Target, the Ricin B lectin domain-containing protein from Streptomyces sp. SID5473: MASDDETARAEDPPAVSGPPPASLPPDGYVRLRPVSAPQFCLTDGRVTDGRYTPLVAVQDLCSTVTPQATTLESLGGDSYRIVWHHPDYGKGCLKVLTEGTGRGLLEPWDDCTRSSRFHAELSGPPGGNTFVLRVDGQGCVGIRDGSPDAGAEAVMGRCTAADHQIFVIDPI

Starting antibody Fv, numbered sequentially along each chain: VH: QVQLQQPGTELVKPGASVKLSCKASGYTFTFDEFHWVKQRPGQGLEWIGHIIWVTGKTNYNEKFKRMATLTVDKSSSTAYMQLSSLTSEDSAVYYCARNNDYWTFAFDYWGQGTSVTVSS VL: EIQMTQTTSSLSASLGDRVTISCRASQDLHERGNWYQQKPDGTVKLLIYYSYKLYSGVPSRFSGSGSGTDYSLTISNLEQEDIATYFCQQEVDIPHTFGGGTKLEIK

The predicted pose of the binder on its target:
Amino acid sequence: MASDDETARAEDPPAVSGPPPASLPPDGYVRLRPVSAPQFCLTDGRVTDGRYTPLVAVQDLCSTVTPQATTLESLGGDSYRIVWHHPDYGKGCLKVLTEGTGRGLLEPWDDCTRSSRFHAELSGPPGGNTFVLRVDGQGCVGIRDGSPDAGAEAVMGRCTAADHQIFVIDPI
Amino acid sequence: QVQLQQPGTELVKPGASVKLSCKASGYTFTFDEFHWVKQRPGQGLEWIGHIIWVTGKTNYNEKFKRMATLTVDKSSSTAYMQLSSLTSEDSAVYYCARNNDYWTFAFDYWGQGTSVTVSS
Amino acid sequence: EIQMTQTTSSLSASLGDRVTISCRASQDLHERGNWYQQKPDGTVKLLIYYSYKLYSGVPSRFSGSGSGTDYSLTISNLEQEDIATYFCQQEVDIPHTFGGGTKLEIK
């Protein structure tokens, strides 16, 4: 009957500050790699059918392209801007498009005050580096159709915790 | 310092083709798009299509898809638009324009335009 | 295809005036409304992009605003060199359509 119960009665809640924070993404420059295809990094690219013409987030080979150097700029708690740092064109902050032909795509904007707030939620063991990226009212970042192909767009979708909606966030 | 140079005029007979040029100078970029825009006399601006400098990929306004062909020659830094099977409705000024603001996609530089006249 | 409508085709104003030119899109542009100036000699220049951003080298008397489907260009303290036709434009979807233009004249 070890199981159970003597220890429970002996313990009071800790009187100290709240619980330790959940695992957070790394500071500094990182890359965002979908678990469904971890050889790829999120970077800028064009929509495959060409209808929506501004640059958007796509997956492409980390080893053969220089992905946008990325930082996660804290907005407090688990909330961040996703910031891309282009060596020639400066920084762009990802914004989820909510209407029109680009609906659900993530577009870099040079006005970061209008960019989206991403909740980086740990998806794995404590201390790990895999996250779901959720935007209030817009769902979770994923790879369109779970595609294994270079050039597939990042898109918002209903949060399912499938591998194409989980990202390794690791230092460059 | 960025310049897009176009010839001033082209005279063409009905049914013929013309190849319009747009020579770019004063910059080096990886995501340039070259756009072509038509303006008939006294009328507004009509987008024809674009070509992505690095890849050669094109997109066209459906209205022009059967008559316009966009190409680039990287060695001469020149974009081209060939218009085929011309009629009098194709008499217009044709502008080339650049989209090189990586985050904003606006036509930040325009050529002077080429006036194409289709007449016998 | 996205329709861009400038209901005012011609506008007459005096030097020093403040004028506003309107443009409506048939669907949401995500604040990606652009404005261009075409001088009488045919020269075309970018004025405003992202609905509100002033392009480098454009005089500060030009400003833009708008969101969704409704966009406007404002010229404060009108000058003689502002005689031109003004076009709104979208680059959200192909074909990248322009408004019909608003011709500005100084009386």

All structures and binding effects described here are computed, not measured.

## Mutant 1

Is a mutant with heavy-chain Thr28Ile and light-chain Ile94Tyr likely to gain or lose affinity? It is predicted to gain a great deal over the starting design. Light-chain Ile94 only grazes target Gly50, Arg51 and Thr53, whereas the broader tyrosine rests against Thr53. Heavy-chain position 28 has no lasting contact either way, so the tyrosine is the likelier contributor, though neither swap is tested alone. This mutant becomes the current lead.

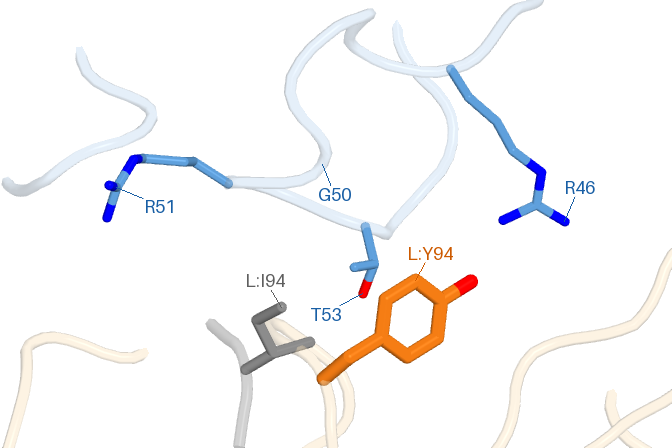
Light-chain Ile94Tyr, with the old side chain gray, the new one orange, and target Gly50, Arg51 and Thr53 blue. Dashes in these pictures mark polar contacts in a single prediction; a bond that most other predictions lack is treated as absent in the text.

## Mutant 2

Is heavy-chain Thr30Arg with light-chain Tyr52Asn affinity-enhancing, affinity-reducing or neutral? Strongly affinity-reducing, by prediction. In the current lead, light-chain Tyr52 lies against target Trp109, Asp111 and Arg114 and hydrogen-bonds to Asp111, while heavy-chain Thr30 merely brushes target Asp88 and Tyr89. Asparagine may be too short to replace the ring, but the mutant cannot be placed reliably on the target.

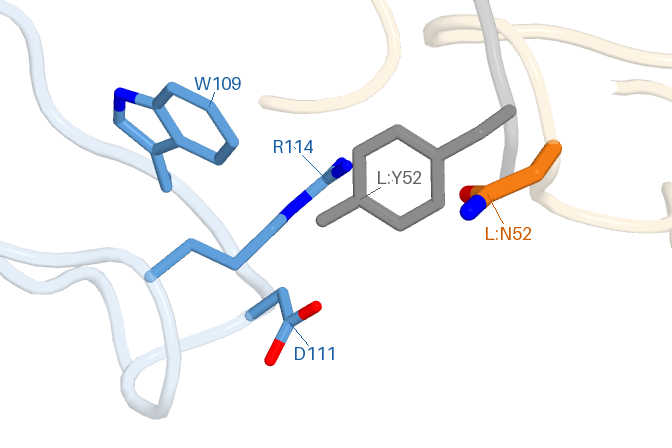
Light-chain Tyr52Asn with target Trp109, Asp111 and Arg114.

## Mutant 3

Do heavy-chain Asn100Met and light-chain Tyr52His make the association less stable? Yes, the modelled association is far less stable. The swaps replace heavy-chain Asn100, which sits against target Tyr89, and again the tyrosine that bonds to target Asp111. The new contacts are uncertain, but histidine's smaller ring may also lack the reach.

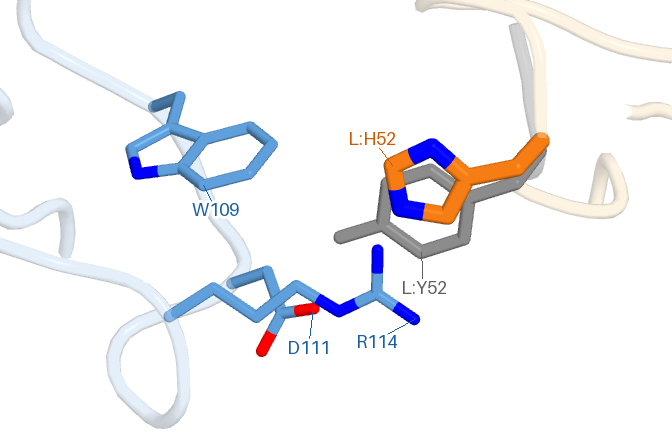
Light-chain Tyr52His, laid onto the current lead's pose, with target Trp109, Asp111 and Arg114.

## Mutant 4

Are heavy-chain Phe31Tyr and light-chain Asp93Leu likely to raise or lower affinity? They are predicted to raise it. Light-chain Asp93 only skims target Gly50, Arg51 and Thr53 in the current lead, while leucine settles against Arg51, plausibly along its hydrocarbon stem. Heavy-chain position 31 touches the target only lightly with either ring. Both swaps are carried forward.

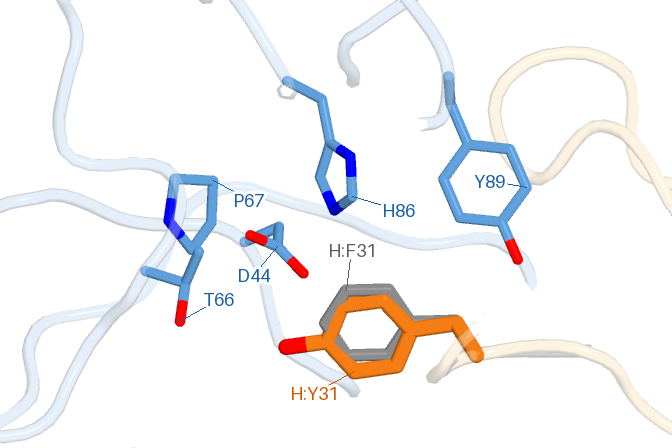
Heavy-chain Phe31Tyr with target Asp44, His86 and Tyr89.

## Mutant 5

Does light-chain His30Asn with Arg32Trp enhance affinity, reduce it or leave it alone? It sharply reduces predicted affinity. Light-chain His30 hydrogen-bonds to the target backbone at Glu99 and Gly102. Light-chain Arg32 forms a salt bridge with target Glu107, bonds to target Tyr52 and leans on Pro54. No trustworthy pose emerges for the mutant, but losing the positive charge beside Glu107 is a plausible cost.

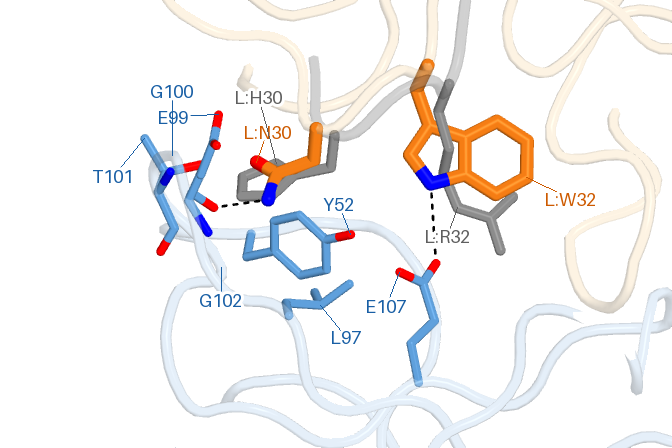
Light-chain His30Asn and Arg32Trp with target Tyr52, Glu99, Gly102 and Glu107.

## Mutant 6

Do light-chain Arg32Trp and His96Tyr destabilize the association? Yes, it is expected to be much less stable. Light-chain His96 hardly reaches target Thr53, so it has little contact to lose. The mutant's placement is unresolved, but suspicion falls on the swap shared with the previous mutant, which removes the salt bridge to target Glu107.

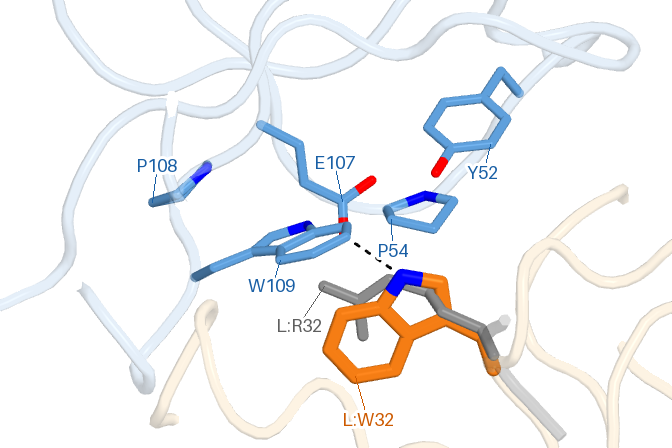
Light-chain Arg32Trp with target Tyr52, Pro54 and Glu107.

## Mutant 7

Is affinity likely to rise or fall with heavy-chain Thr30Ala and Phe105Gln plus light-chain Arg32Trp? It is predicted to fall steeply. The tryptophan touches and hydrogen-bonds to target Glu107, but a neutral indole cannot form a salt bridge, and the contacts with target Tyr52 and Pro54 vanish. Light-chain Tyr50 also loses its bonds to target Lys95 and Glu107. Heavy-chain Gln105 trades packing against target Thr53 for a bond to the Leu55 backbone, while heavy-chain position 30 remains without a lasting contact.

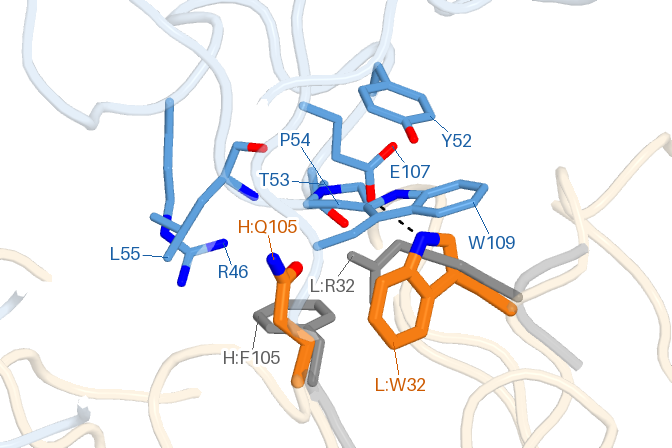
Light-chain Arg32Trp and heavy-chain Phe105Gln with target Thr53, Pro54, Leu55 and Glu107.

## Mutant 8

Is heavy-chain Asp101Asn with light-chain Arg32Trp and Glu91Asn enhancing, reducing or neutral for affinity? Strongly reducing, as computed. In the current lead, heavy-chain Asp101 just grazes target Tyr89, and light-chain Glu91 bonds to target Thr53 through its backbone, which asparagine could in principle preserve. The missing arginine is again suspect, though there is no dependable structure to check.

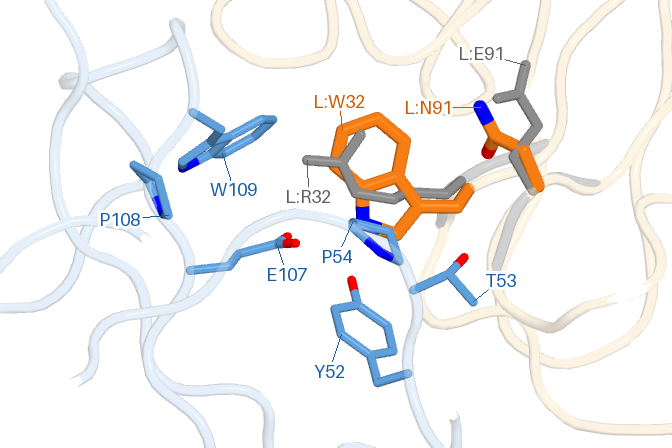
Light-chain Arg32Trp and Glu91Asn, laid onto the current lead's pose, with target Tyr52, Thr53 and Glu107.

## Mutant 9

Does heavy-chain Thr55Ser with light-chain His30Asn and Arg32Trp make the complex less stable? Yes, predicted stability drops greatly. Heavy-chain Thr55 has no persistent target contact, and trimming it does not rescue the light-chain pair from mutant 5. The binding geometry again stays uncertain.

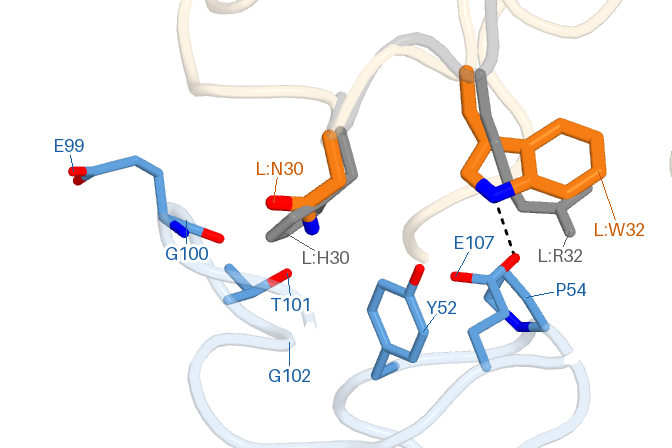
Light-chain His30Asn and Arg32Trp with target Tyr52, Pro54, Glu99 and Glu107.

## Mutant 10

Is a mutant with heavy-chain Asp101Asn and light-chain Arg32Trp likely to gain or lose affinity? It is predicted to lose heavily, so the loss in mutant 8 does not require light-chain Glu91Asn. New contacts cannot be assigned, but the arginine, with its hold on target Tyr52, Pro54 and Glu107, has much more to give up than the aspartate.

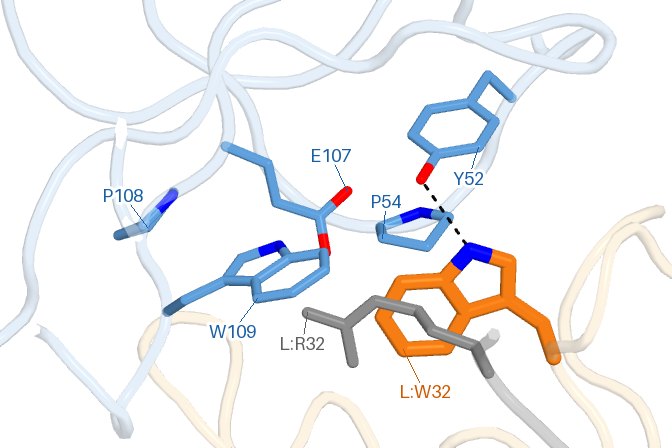
Light-chain Arg32Trp with target Tyr52, Pro54 and Glu107.

## Mutant 11

Is heavy-chain Tyr102Trp with light-chain Tyr50Phe affinity-enhancing, affinity-reducing or neutral? Strongly affinity-reducing in the model. Heavy-chain Trp102 still fits against target Asp44, Leu55, His86 and Tyr89 but lacks the hydrogen bond to Asp44. Light-chain Phe50 stays against target Trp109 but gives up the bonds to Lys95 and Glu107. Each swap keeps an aromatic ring and removes a hydroxyl, suggesting that at least one of those hydroxyls matters.

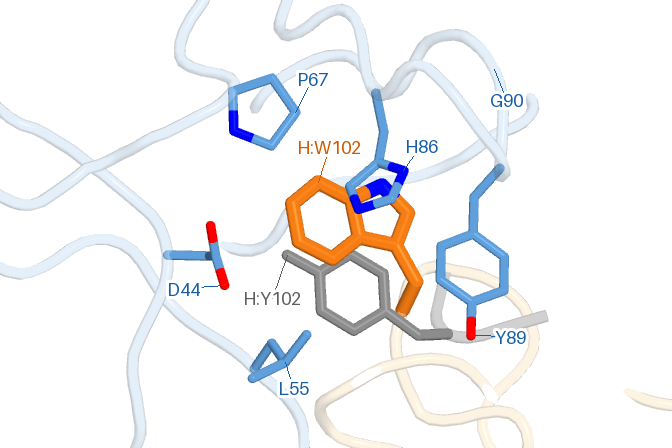
Heavy-chain Tyr102Trp with target Asp44, Leu55, His86 and Tyr89.

## Mutant 12

Do light-chain Asp28Glu and His96Tyr make the association less stable? No, it is predicted to become more stable. Light-chain Tyr96 presses against target Thr53 and hydrogen-bonds to it, where histidine scarcely reaches. Light-chain Glu28 keeps the contact with target Gly100 and extends to Glu99, despite their like charges. Extra reach may help at either site, and both swaps join the current lead.

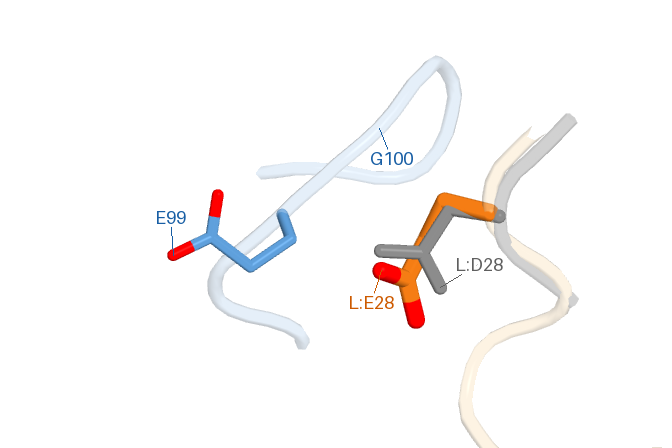
Light-chain Asp28Glu with target Glu99 and Gly100.

## Mutant 13

Are heavy-chain Thr104Ser and light-chain Arg32Trp likely to raise or lower affinity? They are expected to lower it greatly. Here tryptophan keeps the arginine's partners, target Tyr52, Pro54 and Glu107, but a hydrogen bond and packing replace the salt bridge. Heavy-chain position 104 goes from no lasting contact to brushing target Asp110. This points to the lost charge, although heavy-chain Asp101 also ends up near the like-charged target Asp110.

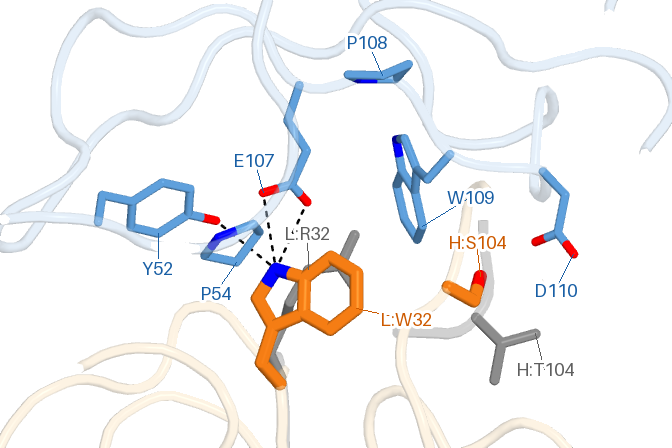
Light-chain Arg32Trp and heavy-chain Thr104Ser with target Tyr52, Glu107 and Asp110.

## Mutant 14

Do heavy-chain Asp101Asn and Phe105Gln plus light-chain His30Asn enhance affinity, reduce it or leave it alone? They enhance predicted affinity. Heavy-chain Asp101 only skims target Tyr89, whereas asparagine hydrogen-bonds to target Asp110, an acid that plausibly suits a neutral amide better. Heavy-chain Thr104 now meets target Trp109, and heavy-chain Trp103 shifts its bond from the backbone of target Tyr89 to that of Lys91.

The other swaps shed contacts, which does not explain the gain. Heavy-chain Gln105 leaves target Arg46, Thr53 and Pro54, and light-chain Asn30 retains only target Leu97 and Glu99. All three swaps enter the current lead. Each appears earlier beside light-chain Arg32Trp, which strengthens the case against that tryptophan.

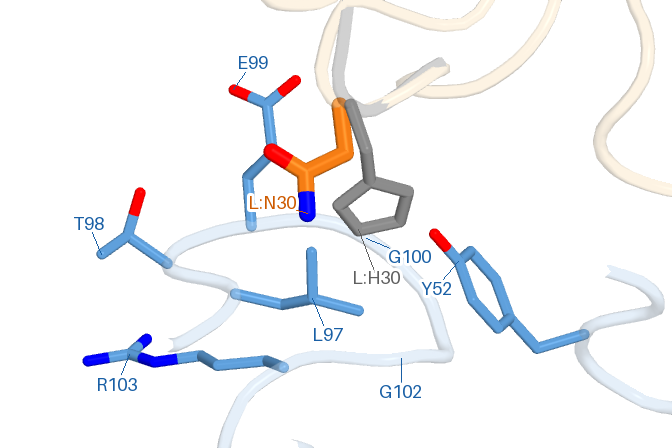
Light-chain His30Asn with target Leu97, Glu99, Gly100 and Gly102.

## Mutant 15

Do heavy-chain Thr104Ser and light-chain Glu31Asp make the association less stable? No, computed stability is about the same. Heavy-chain position 104 loses its contact with target Trp109, and light-chain position 31 loses its salt bridge to target Lys95. Light-chain Asp31 and Arg32 now lie against Trp109, which may compensate. Neither swap is kept.

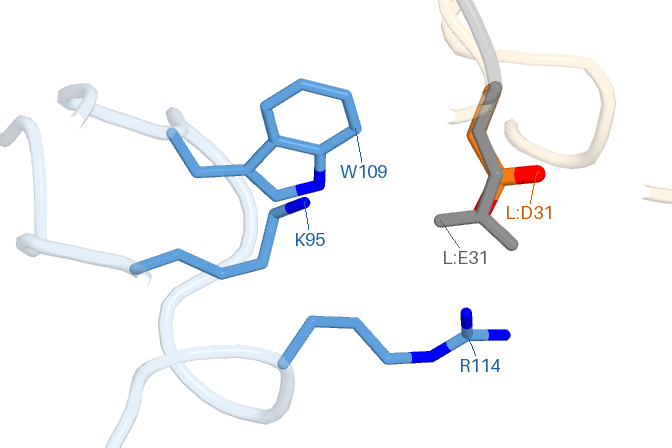
Light-chain Glu31Asp with target Lys95, Trp109 and Arg114.

## What the target wants

The best design is mutant 14, predicted to bind far better than the start. It carries heavy-chain Thr28Ile, Phe31Tyr, Asp101Asn and Phe105Gln, and light-chain Asp28Glu, His30Asn, Asp93Leu, Ile94Tyr and His96Tyr.

Its sequence: VH: QVQLQQPGTELVKPGASVKLSCKASGYIFTYDEFHWVKQRPGQGLEWIGHIIWVTGKTNYNEKFKRMATLTVDKSSSTAYMQLSSLTSEDSAVYYCARNNNYWTQAFDYWGQGTSVTVSS VL: EIQMTQTTSSLSASLGDRVTISCRASQELNERGNWYQQKPDGTVKLLIYYSYKLYSGVPSRFSGSGSGTDYSLTISNLEQEDIATYFCQQEVLYPYTFGGGTKLEIK

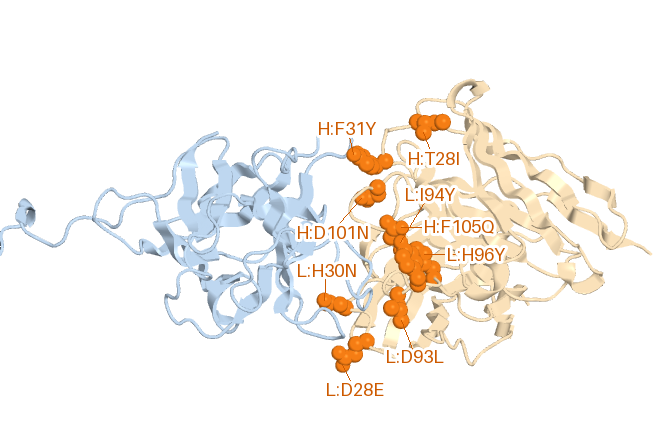
The whole final complex, with the target pale blue, the binder pale orange and the side chains that differ from the start as orange spheres.

Because the swaps come in groups, preferences at single positions are inferences. The predictions most consistently favor a positively charged arginine at light-chain 32, facing target Glu107. They also favor tyrosines that both pack and hydrogen-bond: heavy-chain 102 at target Asp44, light-chain 50 at target Lys95 and Glu107, and light-chain 52 at target Trp109 and Asp111. Heavy-chain Trp103, never swapped, nestles among target Trp84, His86, Lys91 and Pro108.

Near target Arg51 and Thr53, the predictions favor leucine at light-chain 93 and tyrosines at 94 and 96, although Tyr96 has no steady contact in the final model. Beside target Asp110, they favor a neutral amide at heavy-chain 101. They disfavor tryptophan at light-chain 32, asparagine or histidine at light-chain 52, and removing the hydroxyls of heavy-chain Tyr102 and light-chain Tyr50 together.